Mutating an antibody Fv against a glutaredoxin domain-containing protein

The target is a glutaredoxin domain-containing protein from a Bacteroidota bacterium: MDFTICISPTCPTCISTLQSLEEMNVRLTVRNIDKSEHSLCPSPIIPALYQGHNLIAYGNDIIKYFDS

The starting Fv, with heavy (H:) and light (L:) chains each numbered sequentially and target residues left unprefixed: VH: QVQLLESGGKLVKPGGSLRLSCAASGFDLDHFSKIWIRQAPGKGLEWISYISRFGETTIYADSLMGRFTISRDNAKNSLYLQMNSLRTEDTAVYYCARKPSLIRFEPDDPPPSDHWGQGTLVTVSS VL: DIVMTQSPLSLPVTPGEPASISCRSSQSLLRKKRGISLEWYLQKPGQSPQLLIYLASERESGVPDRFSGSGSGTDFTLKISRVEAEDAGVYYCMQTKMNPYTFGGGTKVEIK

Here is the predicted structure of the unmutated complex.
């Protein structure tokens, strides 16, 4: 499973989401929207979870996706 | 080079208390959760406790019955295990360990590996 | 708690021969979207444990490719294709699906 999460370092929700995902032992790659090409993180809403180029979830729904 | 070093293990009497320390060096303590694991002499491994990267979440094995408290001080790169109401069955080598994270925070970095300390022996005996 | 059962308890092996260690969990270790929450550790004599395999089948960095993990659900296997003297020690499986995390009872691999 190749998950990527798009975040901004100044986004408190992004930081808390990453902490929860680490506790859940989720395998994923972090992409900083300030340093990534827009095509890699096209969502206007962060944090945003992708699998490949497919948006899976954003915000609080990210935790729900892995918890289900 | 990442290093974890436990200290504070010694002989204590039943009912006593002891605080174990784990000093970390060579990595950013803030990026990693930590665990305590123990091993009684001649026995297998037992997970005891977990603490999240910034200390906001702590989890304990039910067998400890609330007698142990895990804490951390990231400014000192240190992890602690406060052990109270000690029993003879708490006799063990106590290891601190970094649980590997499956999250890559830098592009193209491999996942961080696990690291274990050398262990510190706690003996609970009359 | 999830009970982890290992077999055999002891495994004497001739150098150069294969070895196989079983681990069975009392419930499925599959997590939706997160993979299989099963790890293998080796504790060499006089040393701290070290991670060999995570997510049931992924080798940790620096672990030789003679080690392989397999299985799904509740039945897991660690294989060593050609045992070397340095592989002696006690092998543990551990589940990370539910707190408290639990280890198997260990399998002692001895070089004969």
């Amino acid at each position: 499973m190749d998950f990527t999460i798009c975040i901004s370092p100044t986004c408190p929700t992004c930081i808390s989401t990453l902490q929860s995902l680490e506790e859940m032992n989720v395998r994923l790659t972090v992409r900083n929207i300030d340093k990534s090409e827009h095509s890699l993180c096209p969502s206007p809403i962060i944090p945003a979870l992708y699998q490949g180029h497919n948006l899976i979830a954003y915000g609080n729904d990210i935790i729900k996706y892995f918890d289900s | 080079q990442v290093q974890l070093l436990e200290s504070g293990g010694k002989l204590v009497k039943p009912g006593g208390s002891l605080r174990l320390s784990c000093a970390a060096s060579g990595f950013d303590l803030d990026h990693f959760s930590k665990i305590w694991i123990r091993q009684a002499p001649g026995k297998g491994l037992e997970w005891i406790s977990y603490i999240s990267r910034f200390g906001e979440t702590t989890i304990y094995a039910d067998s400890l019955m609330g007698r142990f408290t895990i804490s951390r001080d990231n400014a000192k790169n240190s992890l602690y295990l406060q052990m109270n109401s000690l029993r003879t069955e708490d006799t063990a080598v106590y290891y601190c360990a970094r649980k590997p994270s499956l999250i890559r925070f830098e592009p193209d970095d491999p996942p961080p590996s696990d690291h274990w300390g050398q262990g510190t022996l706690v003996t609970v005996s009359s | 708690d999830i009970v982890m059962t290992q077999s055999p308890l002891s495994l004497p092996v001739t150098p150069g021969e294969p070895a196989s260690i079983s681990c069975r969990s009392s419930q499925s270790l599959l997590r939706k979207k997160r993979g299989i929450s099963l790890e293998w550790y080796l504790q060499k004599p006089g040393q701290s444990p070290q991670l060999l395999i995570y997510l049931a089948s992924e080798r940790e960095s620096g672990v030789p490719d003679r080690f392989s993990g397999s299985g799904s659900g509740t039945d897991f296997t660690l294989k060593i294709s050609r045992v070397e003297a340095e592989d002696a020690g006690v092998y543990y499986c551990m589940q990370t699906k539910m707190n408290p995390y639990t280890f198997g009872g260990g399998t002692k691999v001895e070089i004969k």

All structures and binding effects described here are computed predictions, not measurements.

Q: What is the predicted binding consequence of H:I103L + L:R34K?

A: None. In CDR-H3, leucine still packs against E22 and L28 but loses L21. In CDR-L1, lysine keeps only V26, giving up arginine's packing and backbone hydrogen bonds at M24 and F66. New contacts from H:E106 to T29, V30 and R31 may compensate. The starting design remains the baseline.

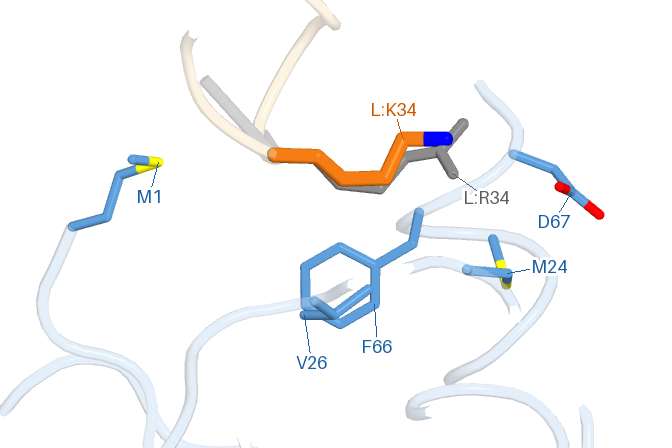
L:R34K near M24, V26 and F66, with the old side chain gray, the new one orange and target residues blue. Dashes in these pictures mark polar contacts in a single prediction; the text follows the consensus of the predictions, so the two can differ.

Q: Which direction does computed affinity move with H:L102I + H:F105S?

A: Sharply downward. In the baseline, H:L102 lies against the N25–R27 loop and shares a backbone hydrogen bond with L28, while H:F105 covers V30. The mutant cannot be placed reliably on the target. Isoleucine's branching near the backbone, the lost aromatic ring, or both could be responsible.

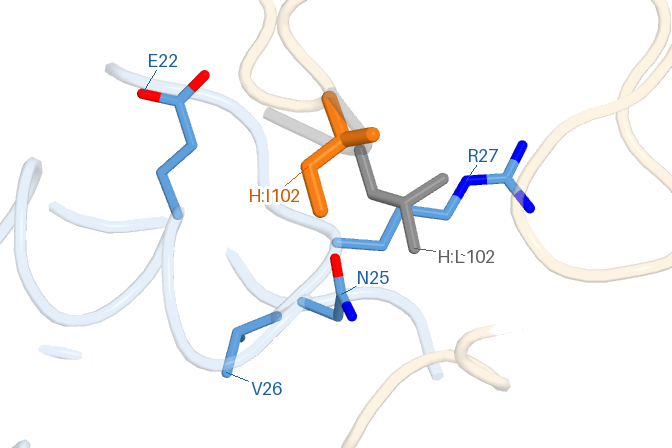
H:L102I beside N25, V26 and R27.

Q: How does H:G55L + L:K33H change predicted affinity?

A: Probably raises it. Where glycine makes no lasting contact, the CDR-H2 leucine reaches helix residues I15, S16 and Q19, and its backbone hydrogen bonds to Q19. Histidine keeps lysine's packing against Y65 and F66 and adds a hydrogen bond to Y65. Either added burial or added bonding could help. This mutant becomes the baseline.

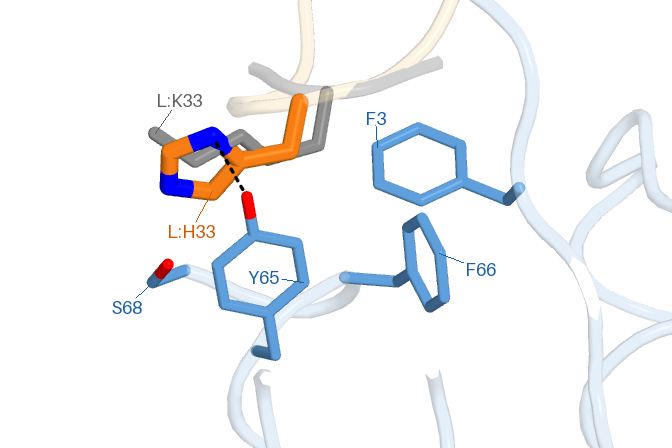
L:K33H beside Y65 and F66.

Q: What verdict describes the modelled binding effect of H:R104T + L:G35E?

A: None. H:R104 bonds to L28 and V30 through its backbone, which threonine can equally supply. Threonine adds a hydrogen bond to T29, and glutamate forms a salt bridge with R27 from a previously idle position, while H:S52 loses Q19. The extra polar contacts bring no net gain, so the baseline stays.

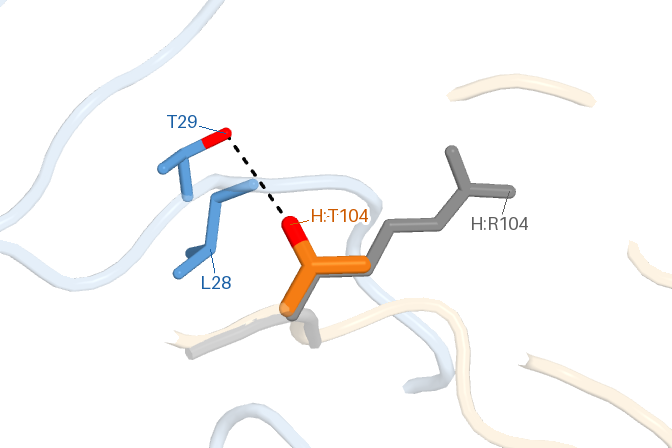
H:R104T alongside L28 and T29.

Q: Which way does predicted affinity go with H:F105L + L:E39P?

A: Nowhere; it stays about level. Phenylalanine rests against L18 and V30, whereas leucine only grazes V30. Proline removes a marginal contact with N25. The ring appears dispensable here, although a new salt bridge between H:E106 and target K35 may mask a cost.

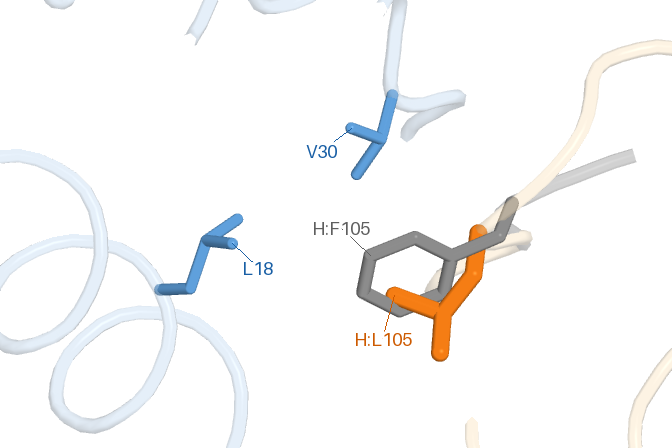
H:F105L near L18 and V30.

Q: How is H:L102F + H:F105K expected to change affinity?

A: Probably lowers it greatly. H:F102 keeps leucine's contacts with N25, R27 and L28, but H:K105 trades packing at L18 and V30 for a faint touch on T29 and V30. Charge beside a hydrophobic patch may be costly, as may the extra bulk of H:F102.

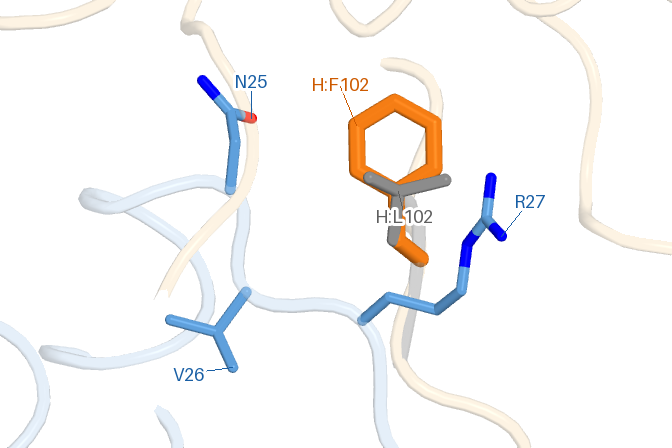
H:L102F beside N25, V26 and R27.

Q: Briefly, what is the predicted binding consequence of H:Y50K + H:I103K?

A: Steep decline. The baseline sets H:Y50 against E23 and H:I103 among L21, E22 and L28. The mutant has no dependable binding geometry. Despite the nearby glutamates, lysine is plausibly a poor partner for the two target leucines, though losing the tyrosine may also matter.

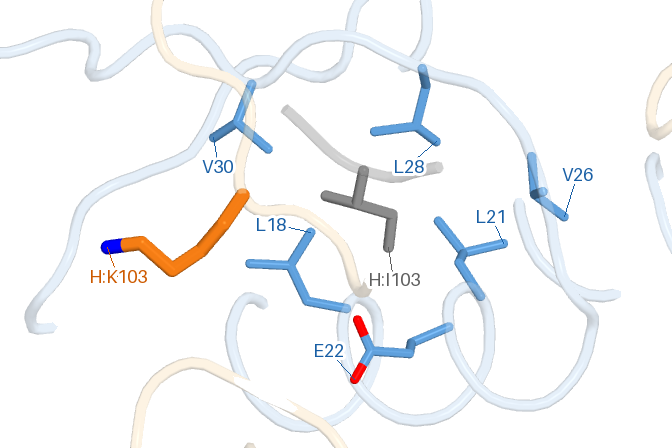
H:I103K overlaid on the baseline pose, near L21, E22 and L28.

Q: In which direction does H:Y50Q + H:I103Y move modelled affinity?

A: Downward. Glutamine loses the E23 contact. H:Y103 keeps isoleucine's partners, adds L18 and V30, and hydrogen bonds to the helix backbone. However, the bonds from H:K99 to N25 and H:S101 to E22 disappear, suggesting that the large ring fits at its neighbours' expense.

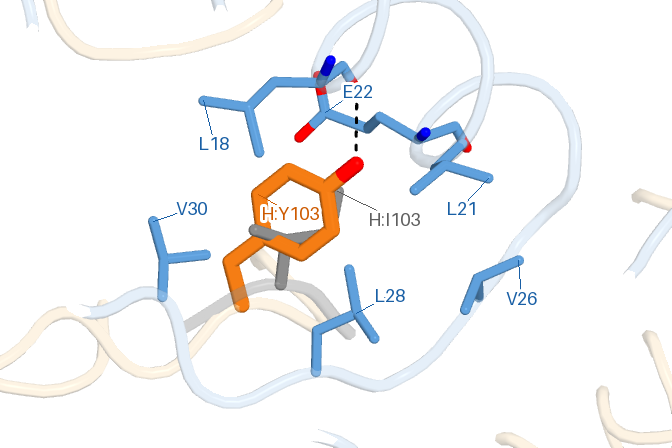
H:I103Y among L18, L21, E22, L28 and V30.

Q: What does H:S33Y + H:F54Y do to computed affinity?

A: Probably lowers it substantially. The hydrogen bond from H:S33 in CDR-H1 to E22 gives way to packing alone. H:Y54 retains Q19 and E22 but loses L18, and H:K99 releases N25. The E22 carboxylate may prefer a small donor, but the two mutations are not tested apart.

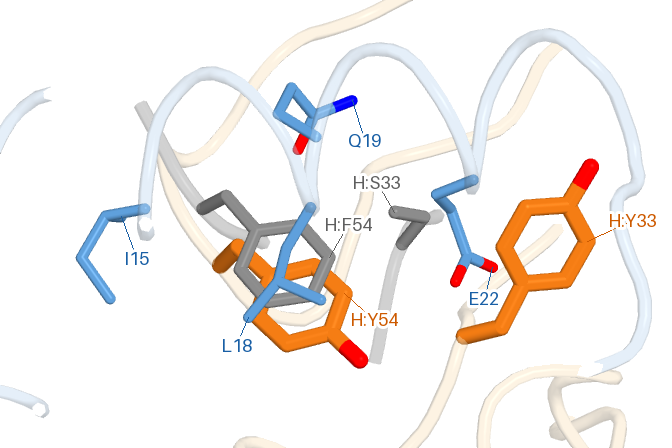
H:S33Y + H:F54Y near L18, Q19 and E22.

Q: In a word or two, what is the expected binding effect of H:R53L + H:L102Q?

A: Large decline. Leucine still touches E22 but cannot replace arginine's salt bridge. Glutamine preserves the contacts of H:L102 with a more polar side chain. CDR-H2 also loses some packing at I15, Q19 and E23, so the salt bridge may help seat that loop.

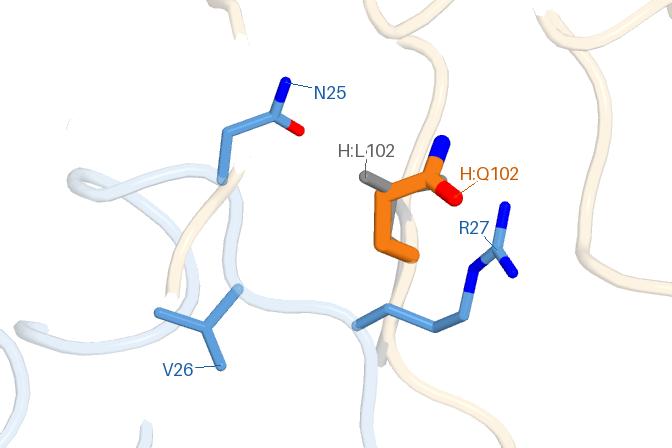
H:L102Q beside N25, V26 and R27.

Q: Where does predicted affinity move with H:L55K + L:L55D?

A: Far downward. H:K55 keeps Q19 but loses I15 and S16, while L:D55, like the leucine it replaces, only brushes R27. E22 exchanges its bonds to H:R53 and H:S101 for bonds to H:Y50 and H:S52. Less hydrophobic cover on the helix and the lost salt bridge are plausible causes.

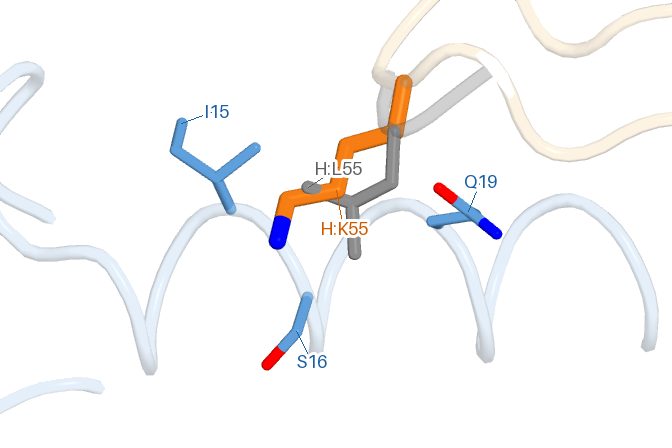
H:L55K beside I15, S16 and Q19.

Q: How does H:I103R + L:R31Y alter modelled affinity?

A: Probably lowers it severely. The mutations remove the isoleucine lying against L21, E22 and L28 and the arginine paired with D67, and no trustworthy complex emerges. As with H:I103K, a charge in this largely hydrophobic site is a likely cause, though neither mutation is isolated.

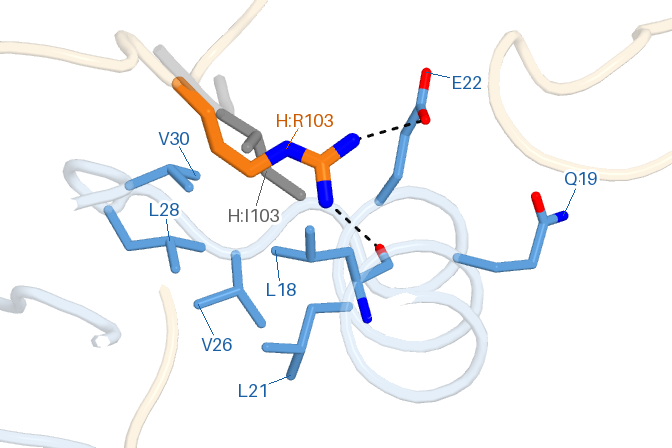
H:I103R near L21, E22 and L28.

Q: What is the computed binding consequence of H:T57S + L:R31N?

A: Improvement. Serine gives up threonine's hydrogen bond to Q19, and asparagine gives up the D67 salt bridge; both now only skim the target. L:K32 gains a backbone hydrogen bond with S68, perhaps because CDR-L1 settles differently, but the contacts do not clearly explain the gain. This mutant becomes the baseline.

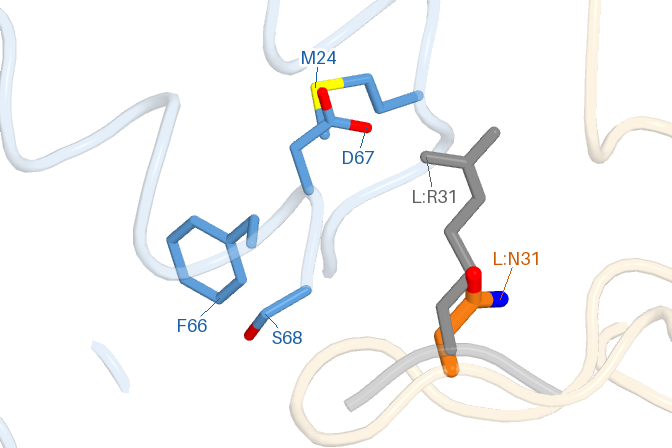
L:R31N near D67 and S68.

Q: Which direction does expected affinity take with H:K99R + L:G35E?

A: Neither; it stays roughly put. Arginine keeps lysine's hydrogen bond to N25 but not the one to the E22 backbone, and H:S101 also loses E22. L:E35 again forms a salt bridge with R27 without a net benefit to the mutant.

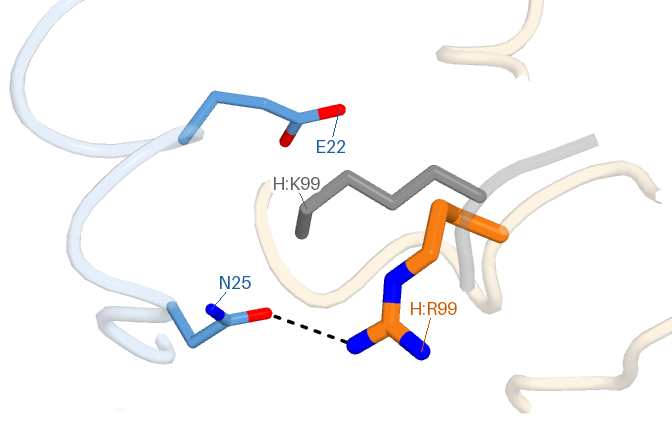
H:K99R beside E22 and N25.

Q: How does H:D28T + L:E58D change predicted affinity?

A: Probably leaves it unchanged. Neither H:D28 nor its replacement holds a contact with the target. In CDR-L2, aspartate maintains glutamate's salt bridge to R27, so either acid seems long enough.

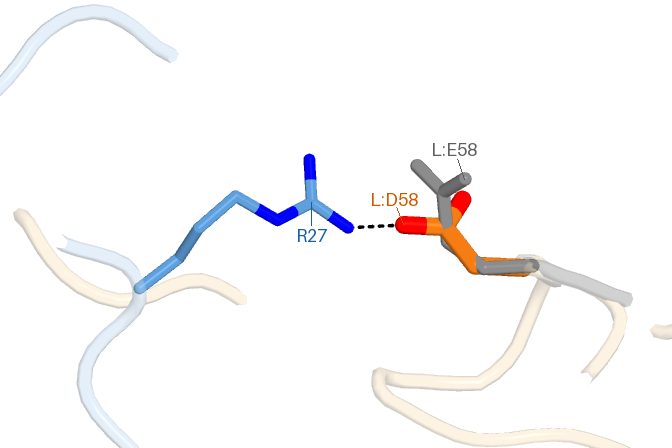
L:E58D beside R27.

The best design carries H:G55L + H:T57S + L:R31N + L:K33H and is predicted to bind far better than the start: VH: QVQLLESGGKLVKPGGSLRLSCAASGFDLDHFSKIWIRQAPGKGLEWISYISRFLESTIYADSLMGRFTISRDNAKNSLYLQMNSLRTEDTAVYYCARKPSLIRFEPDDPPPSDHWGQGTLVTVSS VL: DIVMTQSPLSLPVTPGEPASISCRSSQSLLNKHRGISLEWYLQKPGQSPQLLIYLASERESGVPDRFSGSGSGTDFTLKISRVEAEDAGVYYCMQTKMNPYTFGGGTKVEIK

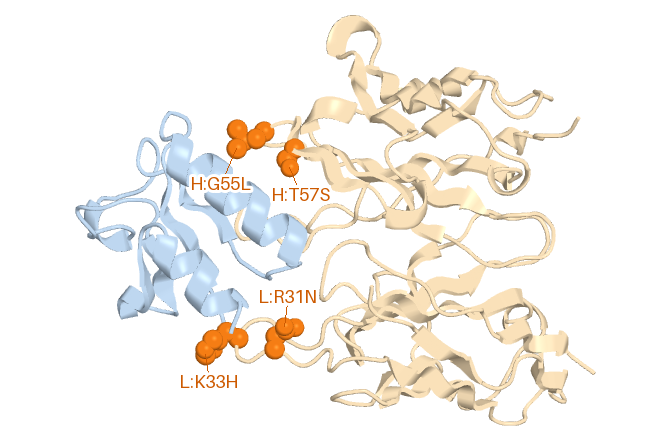
The final complex, with the target pale blue, the binder pale orange and the mutated side chains as orange spheres.

The predictions favor a CDR-H3 that pairs its backbone with L28 and V30, with leucine at H:102 and a medium aliphatic residue at H:103. H:104 tolerates threonine and H:105 leucine. Along the target helix, they favor hydrophobic cover from H:F54 and H:L55, with H:R53, H:S33 and H:S101 supplying charge and hydrogen bonds to E22, and H:K99 bonding to N25 just beyond.

On the light chain, the favored design places H-bonding histidine at L:33 against Y65 and F66, L:R34 against M24, V26 and F66, and an acid at L:58 opposite R27. Smaller neutral residues at H:57 and L:31 are favored as a pair.

Because every mutant combines two mutations, individual preferences remain inferences. The predictions argue against positive charge at H:55, H:103 or H:105, against replacing H:L102 or H:R53, and against crowding E22 with tyrosines. Extra contacts alone, even salt bridges, do not ensure better predicted binding.